A binder for this site on a type II toxin-antitoxin system VapC family toxin from Treponema sp. faced a mixed chemical problem. Aromatic and aliphatic side chains lay beside lysines, arginines and glutamates, so one small protein had to cover nonpolar surface while accommodating charges of both signs.

The target sequence was: MIILDTHTLLWFLTDSHKLPEDLKKYISQEKNVSISIVSLWEIAIKKNLGKLKIDYTISQLEKLCYEKAVSILPVIPKDLYILETLERIHNDPFDRIIVCQSISNSATIISKDSTIPRYPVSVKWE

The starting design, a 63-residue minibinder, was: HDKLPDEAVWILEEFIKNSKNPEYKRRAEELIEKVKEMGGLIALMAAMAFVAAYDDDDSEWNQ

The two are predicted to dock like this:
Amino acid sequence: MIILDTHTLLWFLTDSHKLPEDLKKYISQEKNVSISIVSLWEIAIKKNLGKLKIDYTISQLEKLCYEKAVSILPVIPKDLYILETLERIHNDPFDRIIVCQSISNSATIISKDSTIPRYPVSVKWE
Amino acid sequence: HDKLPDEAVWILEEFIKNSKNPEYKRRAEELIEKVKEMGGLIALMAAMAFVAAYDDDDSEWNQ
Repeated sequence: MIILDTHTLLWFLTDSHKLPEDLKKYISQEKNVSISIVSLWEIAIKKNLGKLKIDYTISQLEKLCYEKAVSILPVIPKDLYILETLERIHNDPFDRIIVCQSISNSATIISKDSTIPRYPVSVKWE
Repeated sequence: HDKLPDEAVWILEEFIKNSKNPEYKRRAEELIEKVKEMGGLIALMAAMAFVAAYDDDDSEWNQ
């Protein structure tokens, strides 16, 4: 199982050059690709405030996820139990939830972020 | 022992340390007092929504 972070999701769905071609191929070959619902929540907040300028509604992003076989994971109590004890390494609360879900699902995170690898999780970016 | 309000407070305290905007810092301080009285999940969601709304711009979002 792999989990995309919010930036990787947007770059994958839009076929952005910011997502390396080897990584696009890797994600496309994986049978179990997911995101967290908190990524869509972050996008919605930032879009509504004009901080993120994309030509997609949340409904359109959800449809793209289904078309590309990307599952959307809910936050469940098990994830929150992990959050209660997660070492306080950095201040991005959306990434912290994604880290919790990676731990609870034994998933690899696809992320360019330099701080996520400091958690006890598997991270891939090349 | 609901630790989720502690997580919400920590998120807001980290925002205060890193923000360059005095008005956003003041609003974060006000929210800290409110989240101490909220249910744990609600406190966490309020802190997360605040940070997304009021963080300094991330240049990767606009490139």

All structures and outcomes were computed, with effects inferred by comparing modelled interfaces rather than measured. The binder met the target through its first helix, third helix and acidic tail. Each trial mutated the working design, the best so far, and was compared with it.

The first trial combined M48R and E60A. Met48, in the binder's third helix, nestled among the target's Trp41, Pro93, Phe94 and Ile97, while Glu60 in the tail grazed target His7 and Lys18. The variant was predicted to be a far weaker binder and could not be placed reliably. Burying arginine's charge in so nonpolar a patch was the likely cost, although the mutations were not separated.

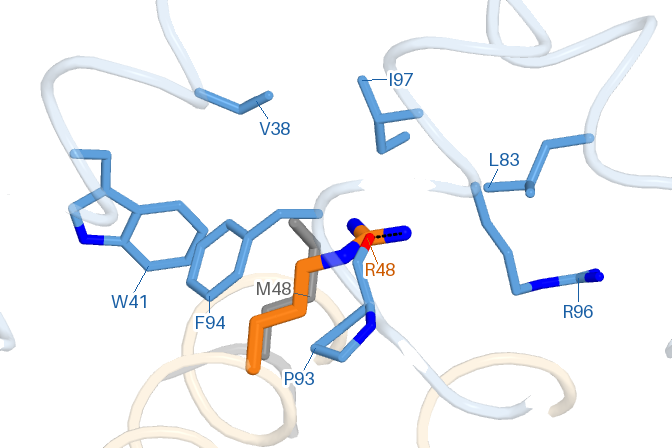
M48R is shown with target Trp41, Pro93, Phe94 and Ile97, the old side chain in gray, the new in orange and target residues in blue. Each close-up shows one of several predicted models, with close polar atoms joined by dashes; the text goes by what most predictions agree on, which may be fewer bonds.

Trial 2 made E7Q, A49M and D58S. Glu7, in the binder's first helix, lay against target Leu83 and formed salt bridges with Arg88 and Arg96. Binder Ala49 brushed target Trp41 and Ile45, and Asp58 had no steady partner. The modelling suggested poorer binding. Met49 filled out its contacts and Gln7 hydrogen-bonded to Arg96 and the Leu83 backbone, but the salt bridges vanished and binder Trp10 left target His90. Neutral hydrogen bonds may have been poor substitutes for charge pairing.

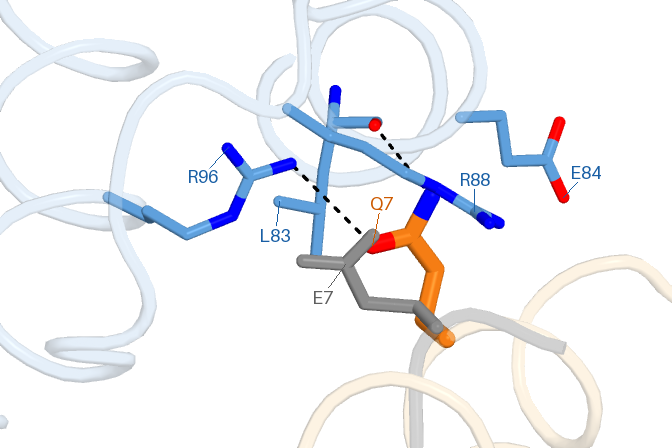
E7Q is shown with target Leu83, Glu84, Arg88 and Arg96.

Trial 3 brought D2I, D6V, A52G and E60A. Binder Asp2 sat near the like charge of target Glu84, Asp6 and Glu60 made glancing contacts, and Ala52 rested on target Ile45 and Phe94. This binder was predicted to grip worse. Ile2 lay against Glu84 and Ala60 made a backbone hydrogen bond with target His7, but Gly52 hardly reached its neighbors. Losing a methyl group plausibly loosened both the packing and the helix.

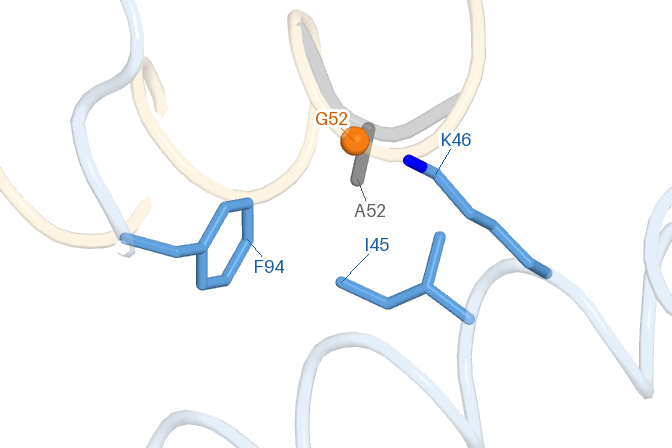
A52G is shown with target Ile45, Lys46 and Phe94.

Trial 4 joined E7Q, M48W and W61K. Besides Glu7 at the arginines and Met48 in the nonpolar patch, it altered binder Trp61, which lay among target Thr6, His7, Leu10, Glu42, Lys46 and Leu52. The set was a large predicted setback, leaving no trustworthy model of the complex. With all these contact regions disturbed together, none could be singled out.

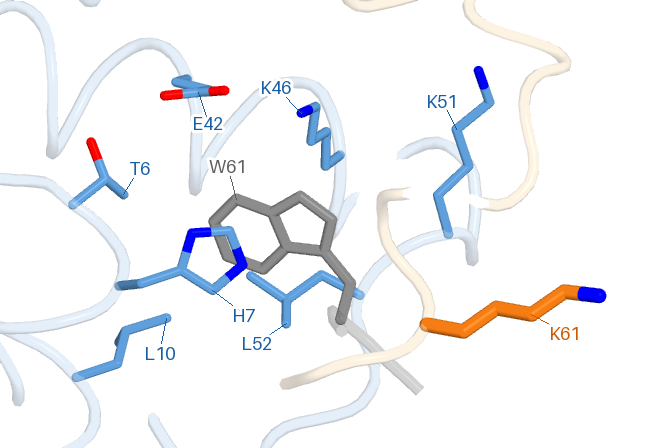
W61K, laid onto the earlier design's pose, is shown with target Thr6, His7, Leu10, Glu42, Lys46 and Leu52.

Trial 5 paired E14G with R27M. Glu14, in the binder's first helix, leaned on target Asn91, while Arg27 in the second had no steady contact. The variant was computed to be the stronger binder and became the working design. Gly14 only skimmed Asn91, but backbone hydrogen bonds appeared from binder Trp10 to Asn91 and from Asp6 to target Arg88, and Met48 reached target Val38. Removing the glutamate may have let the helix settle closer, though R27M could have contributed.

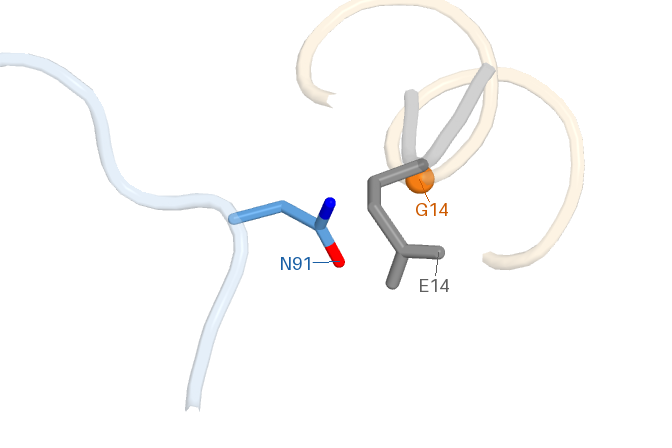
E14G is shown with target Asn91.

Trial 6 tested E7V and Q63D. Binder Glu7 still bridged the arginines, and the terminal Gln63 hydrogen-bonded to target Lys18. The calculation pointed to much poorer binding. Asp63 gained a salt bridge with Lys18, but Val7 made only faint contacts, and the newly acquired backbone hydrogen bonds disappeared. A charge pair at the chain's end apparently could not replace those in the helix.

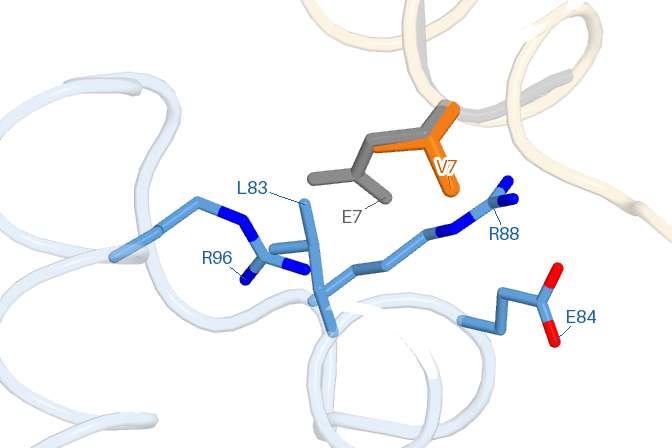
E7V is shown with target Leu83, Glu84, Arg88 and Arg96.

Trial 7 made the conservative mutations E7D and L44I, in binder residues that both lay against target Leu83. The predicted grip was far worse. Asp7 kept the salt bridges but lost Leu83, which Ile44 still touched. These contacts explained the size of the loss poorly. Glutamate's extra methylene may have mattered, or the beta-branched isoleucine may have suited the third helix less well.

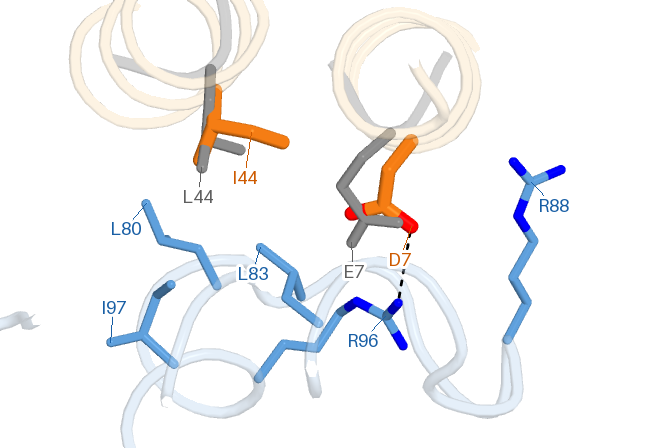
E7D and L44I are shown with target Leu80, Leu83, Arg88, Arg96 and Ile97.

Trial 8 combined D2N, E7M and D55E. Binder Asp2 faced target Glu84, Glu7 held the arginines, and Asp55 formed a salt bridge with target Lys46. Together they were a major setback for predicted binding. Asn2 relieved the repulsion and the tail found new contacts, but Glu55 approached the like charge of target Glu42 and binder Leu44 left Leu83. Met7 kept Leu83 without the salt bridges, suggesting that length without charge was insufficient.

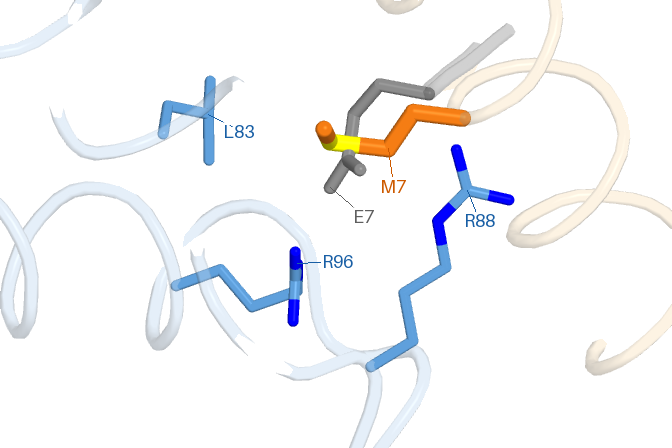
E7M is shown with target Leu83, Arg88 and Arg96.

Trial 9 altered the binder's amino terminus with H1Q, K3P and P5I. Of the old residues, only Lys3 touched the target, at Glu84. The variant was predicted to bind more strongly and was carried forward. Pro3 kept that contact, and binder Asp2 no longer sat near Glu84, although Asp6 lost its hydrogen bond to target Arg88. Proline suits the start of a helix, and moving it may have reshaped the terminus and eased the repulsion.

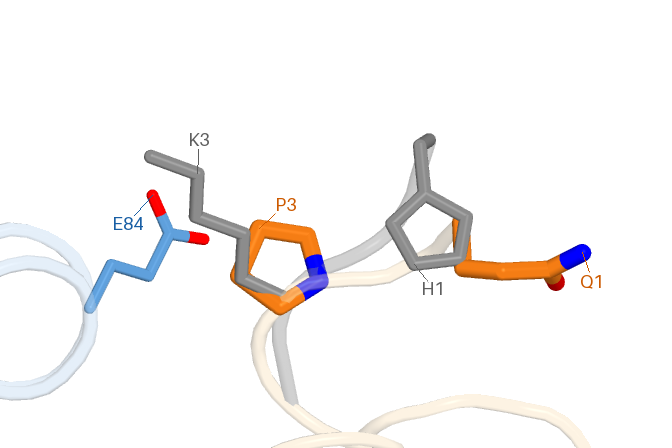
K3P and H1Q are shown with target Glu84.

Trial 10 introduced D6E, E7F and L44K. Binder Asp6 grazed target Arg88, Glu7 paired with the arginines, and Leu44 covered target Leu83. Modelling indicated far poorer binding and gave no dependable arrangement of the chains. Removing an acid and adding a lysine near the arginines probably spoiled the charge match.

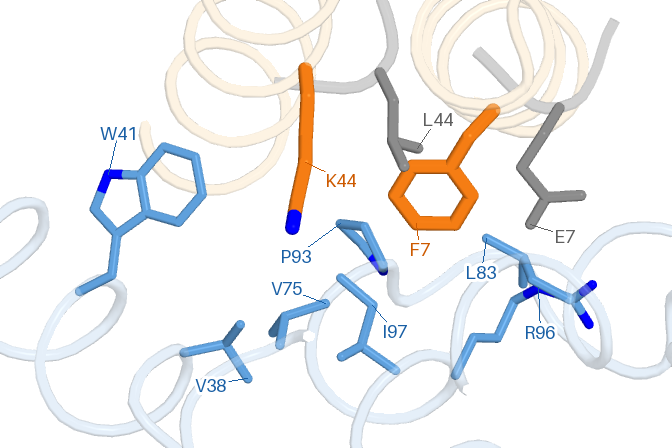
E7F and L44K are shown with target Trp41, Leu83, Arg88, Arg96 and Ile97.

Trial 11 made D6Y, I11L, A52S and Y54F. Binder Ile11 rested on target Pro93 and Ala52 on Ile45 and Phe94, while Asp6 and Tyr54 brushed target Arg88 and Lys51, respectively. The expected grip was worse. Leu11 added target Asn91, Ser52 shifted its backbone hydrogen bond from Lys51 to Lys46, and binder Met48 lost target Val38. As with glycine earlier, position 52 may have missed alanine's small nonpolar side chain, though neither mutation was isolated.

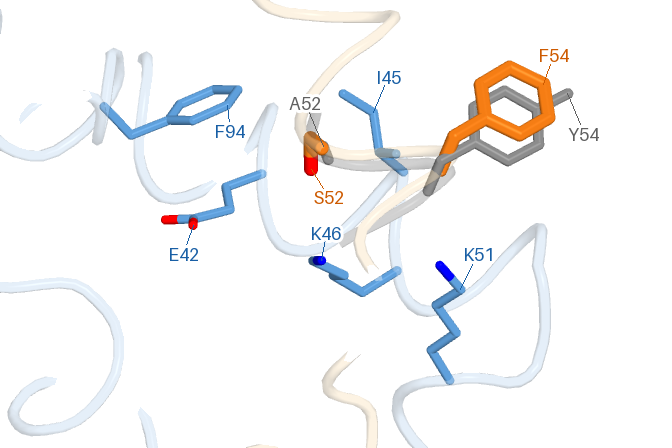
A52S and Y54F are shown with target Ile45, Lys46, Lys51 and Phe94.

Trial 12 comprised P3N, W10S, L41M and N62R. Binder Trp10 spread across target Arg88, His90, Asn91 and Arg96, and Asn62 hydrogen-bonded to the backbone of target Lys51 and Lys53. Binder Pro3 touched target Glu84, and Leu41 skimmed Leu80. The combination was a severe computed setback. Ser10 retained only Arg88, and Arg62 lost the hydrogen bonds. Both losses probably counted, since serine has no broad face to lay against arginines, and Arg62 brought positive charge near lysines.

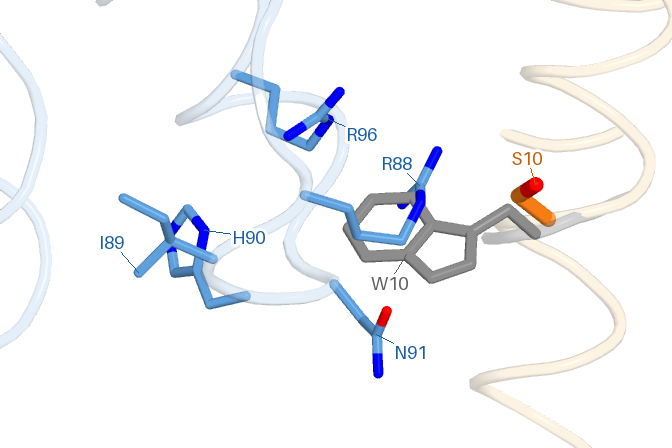
W10S is shown with target Arg88, His90, Asn91 and Arg96.

Trial 13 placed Y24H and E29R in the binder's second helix, where neither old residue had a steady target contact. The variant was predicted to be neither stronger nor weaker, and the working design stood. The new residues also stayed clear of the target, which presumably made even a charge reversal tolerable.

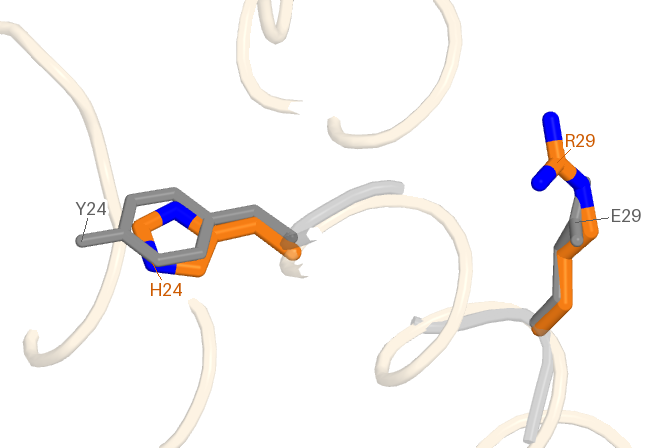
Y24H and E29R are shown, with no target residue close enough to draw.

Trial 14 coupled E7W with W61V, replacing the binder's partner for the arginines and the tail's ring near target His7 and Leu10. The prediction was for much poorer binding, with no credible bound structure. Tryptophan could not supply the charge, and valine was probably too small to fill the ring's place.

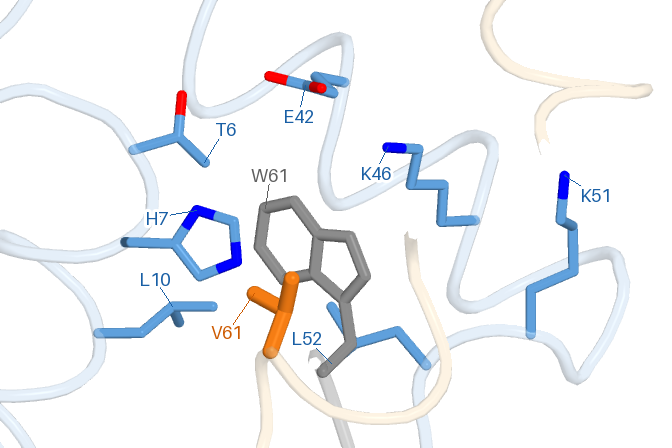
W61V, laid onto the earlier design's pose, is shown with target Thr6, His7, Leu10, Glu42, Lys46 and Leu52.

Trial 15 tried E7T, A49L and V51W. Binder Glu7 held its salt bridges, Ala49 brushed target Trp41 and Ile45, and Val51 sat on target Pro93. The modelled grip was far worse. Leu49 pressed on Ile45 and Trp51 spread over target Asp92, Pro93 and Phe94, but Thr7 formed no salt bridges. The added bulk either failed to compensate or was itself a burden.

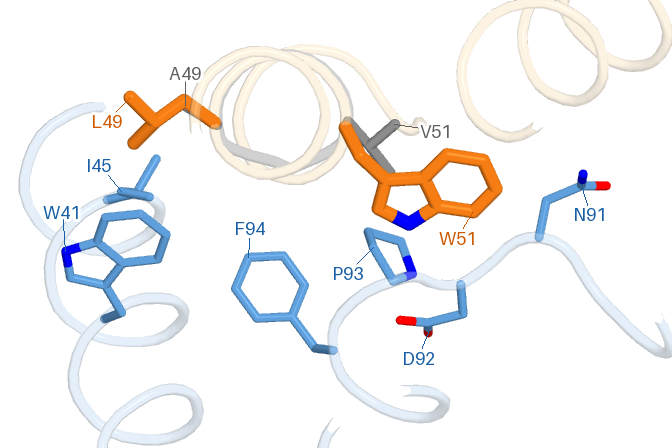
V51W and A49L are shown with target Trp41, Ile45, Asp92, Pro93 and Phe94.

Trial 16 combined W10Y, V51L, D58Q and W61T. Binder Trp10 covered the target's Arg88 loop, Val51 touched Pro93, Asp58 now paired with target Lys51, and Trp61 lay near target His7. The set was a large setback in the calculation. Tyr10 and Leu51 preserved the packing, but Gln58 lost its partner, Thr61 only grazed target Lys51 and Leu52, and nearby backbone hydrogen bonds broke. The damage therefore seemed to lie mainly in the tail.

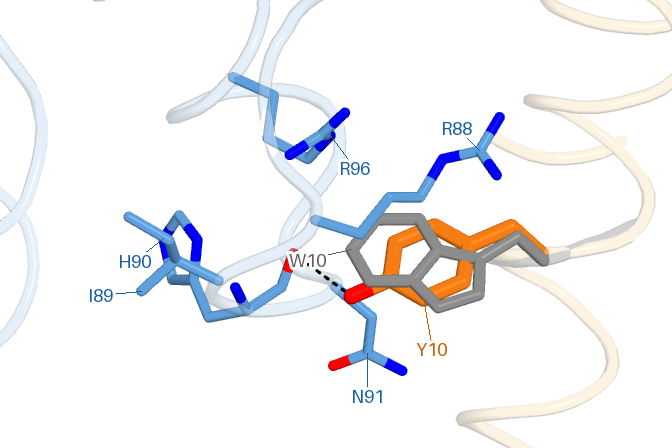
W10Y is shown with target Arg88, His90, Asn91 and Arg96.

Trial 17 made V9I, N18E, Y24H and S59A, all at binder positions without steady target contacts. The variant was computed to bind more strongly and became the working design. The new residues likewise made no steady contact, but binder Asp57 gained salt bridges with target Lys46 and Lys51. The benefit was probably indirect, perhaps through the tail's conformation, and could not be assigned to one mutation.

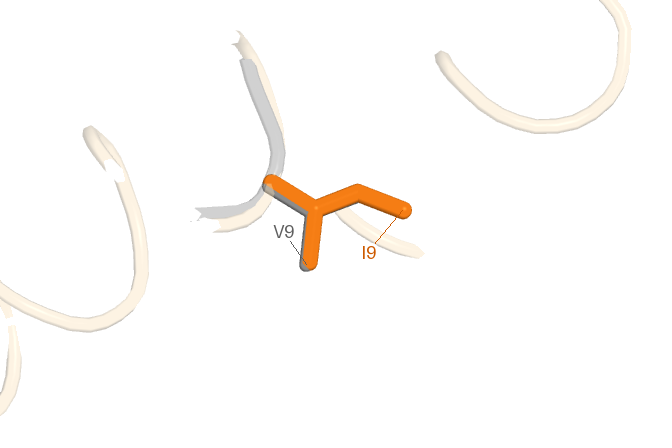
V9I is shown, with no target residue close enough to draw.

Trial 18 brought D6S, I11F, D58N and E60D. Binder Ile11 rested on target Pro93 and Asp58 on Lys51, while Asp6 and Glu60 skimmed target Arg88 and His7, respectively. The models suggested far poorer binding. Ser6 hydrogen-bonded to Arg88 and Phe11 added target Asn91 and Arg96, yet binder Met48 lost Val38 and Asp57 lost Lys51. The larger ring may have displaced the helices, or the loss of acids may have weakened attraction to these basic residues.

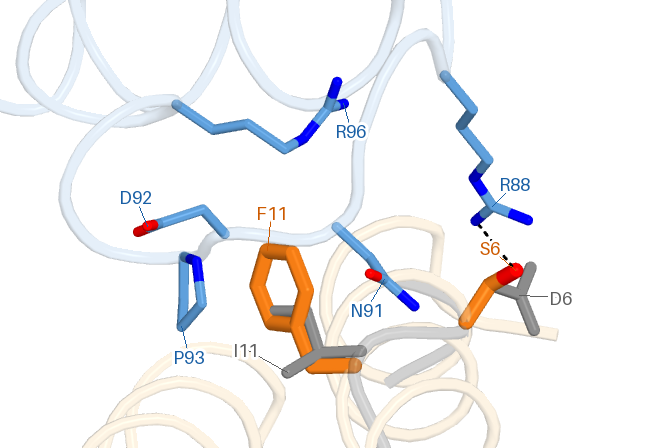
I11F and D6S are shown with target Arg88, Asn91, Pro93 and Arg96.

The best design overall came from trial 17 and carried H1Q, K3P, P5I, V9I, E14G, N18E, Y24H, R27M and S59A. It was predicted to bind far better than the start, with a confidently modelled interface.

Its sequence was: QDPLIDEAIWILEGFIKESKNPEHKRMAEELIEKVKEMGGLIALMAAMAFVAAYDDDDAEWNQ

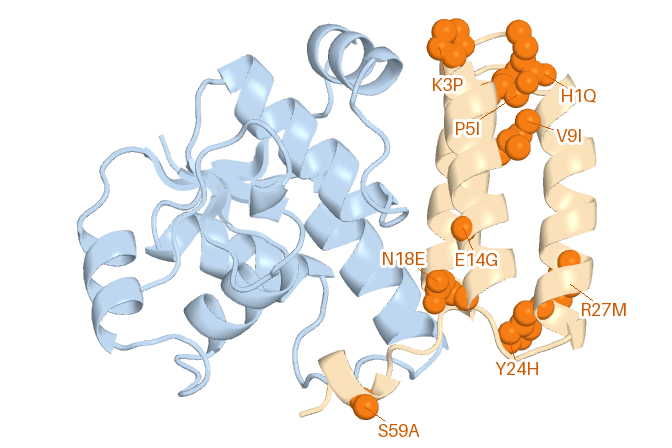
The final complex is shown with the target in pale blue, the binder in pale orange and side chains that differ from the start as orange spheres.

Although mutations were never tested singly, the predictions favored a consistent chemistry. In the binder's first helix, they favored glutamate at position 7, long enough to touch target Leu83 while pairing with Arg88 and Arg96, an aromatic ring at position 10 along the Arg88 to Asn91 loop, and isoleucine at position 11 against Pro93. In the third helix, they favored Leu44 on target Leu83 and the flexible, nonpolar Met48 against target Trp41, Pro93, Phe94 and Ile97, with compact Val51 and Ala52 alongside. In the tail, they favored Trp61 near target His7 and Leu10, Asn62 at the target backbone, and aspartates facing target Lys46 and Lys51.

The predictions argued against replacing Glu7, shrinking Trp61, removing the ring at position 10, putting positive charge at position 44 or 48, and adding bulk merely to make more contacts. The predicted gains came with mutations at the rim of the interface or away from it, which left these central side chains in place.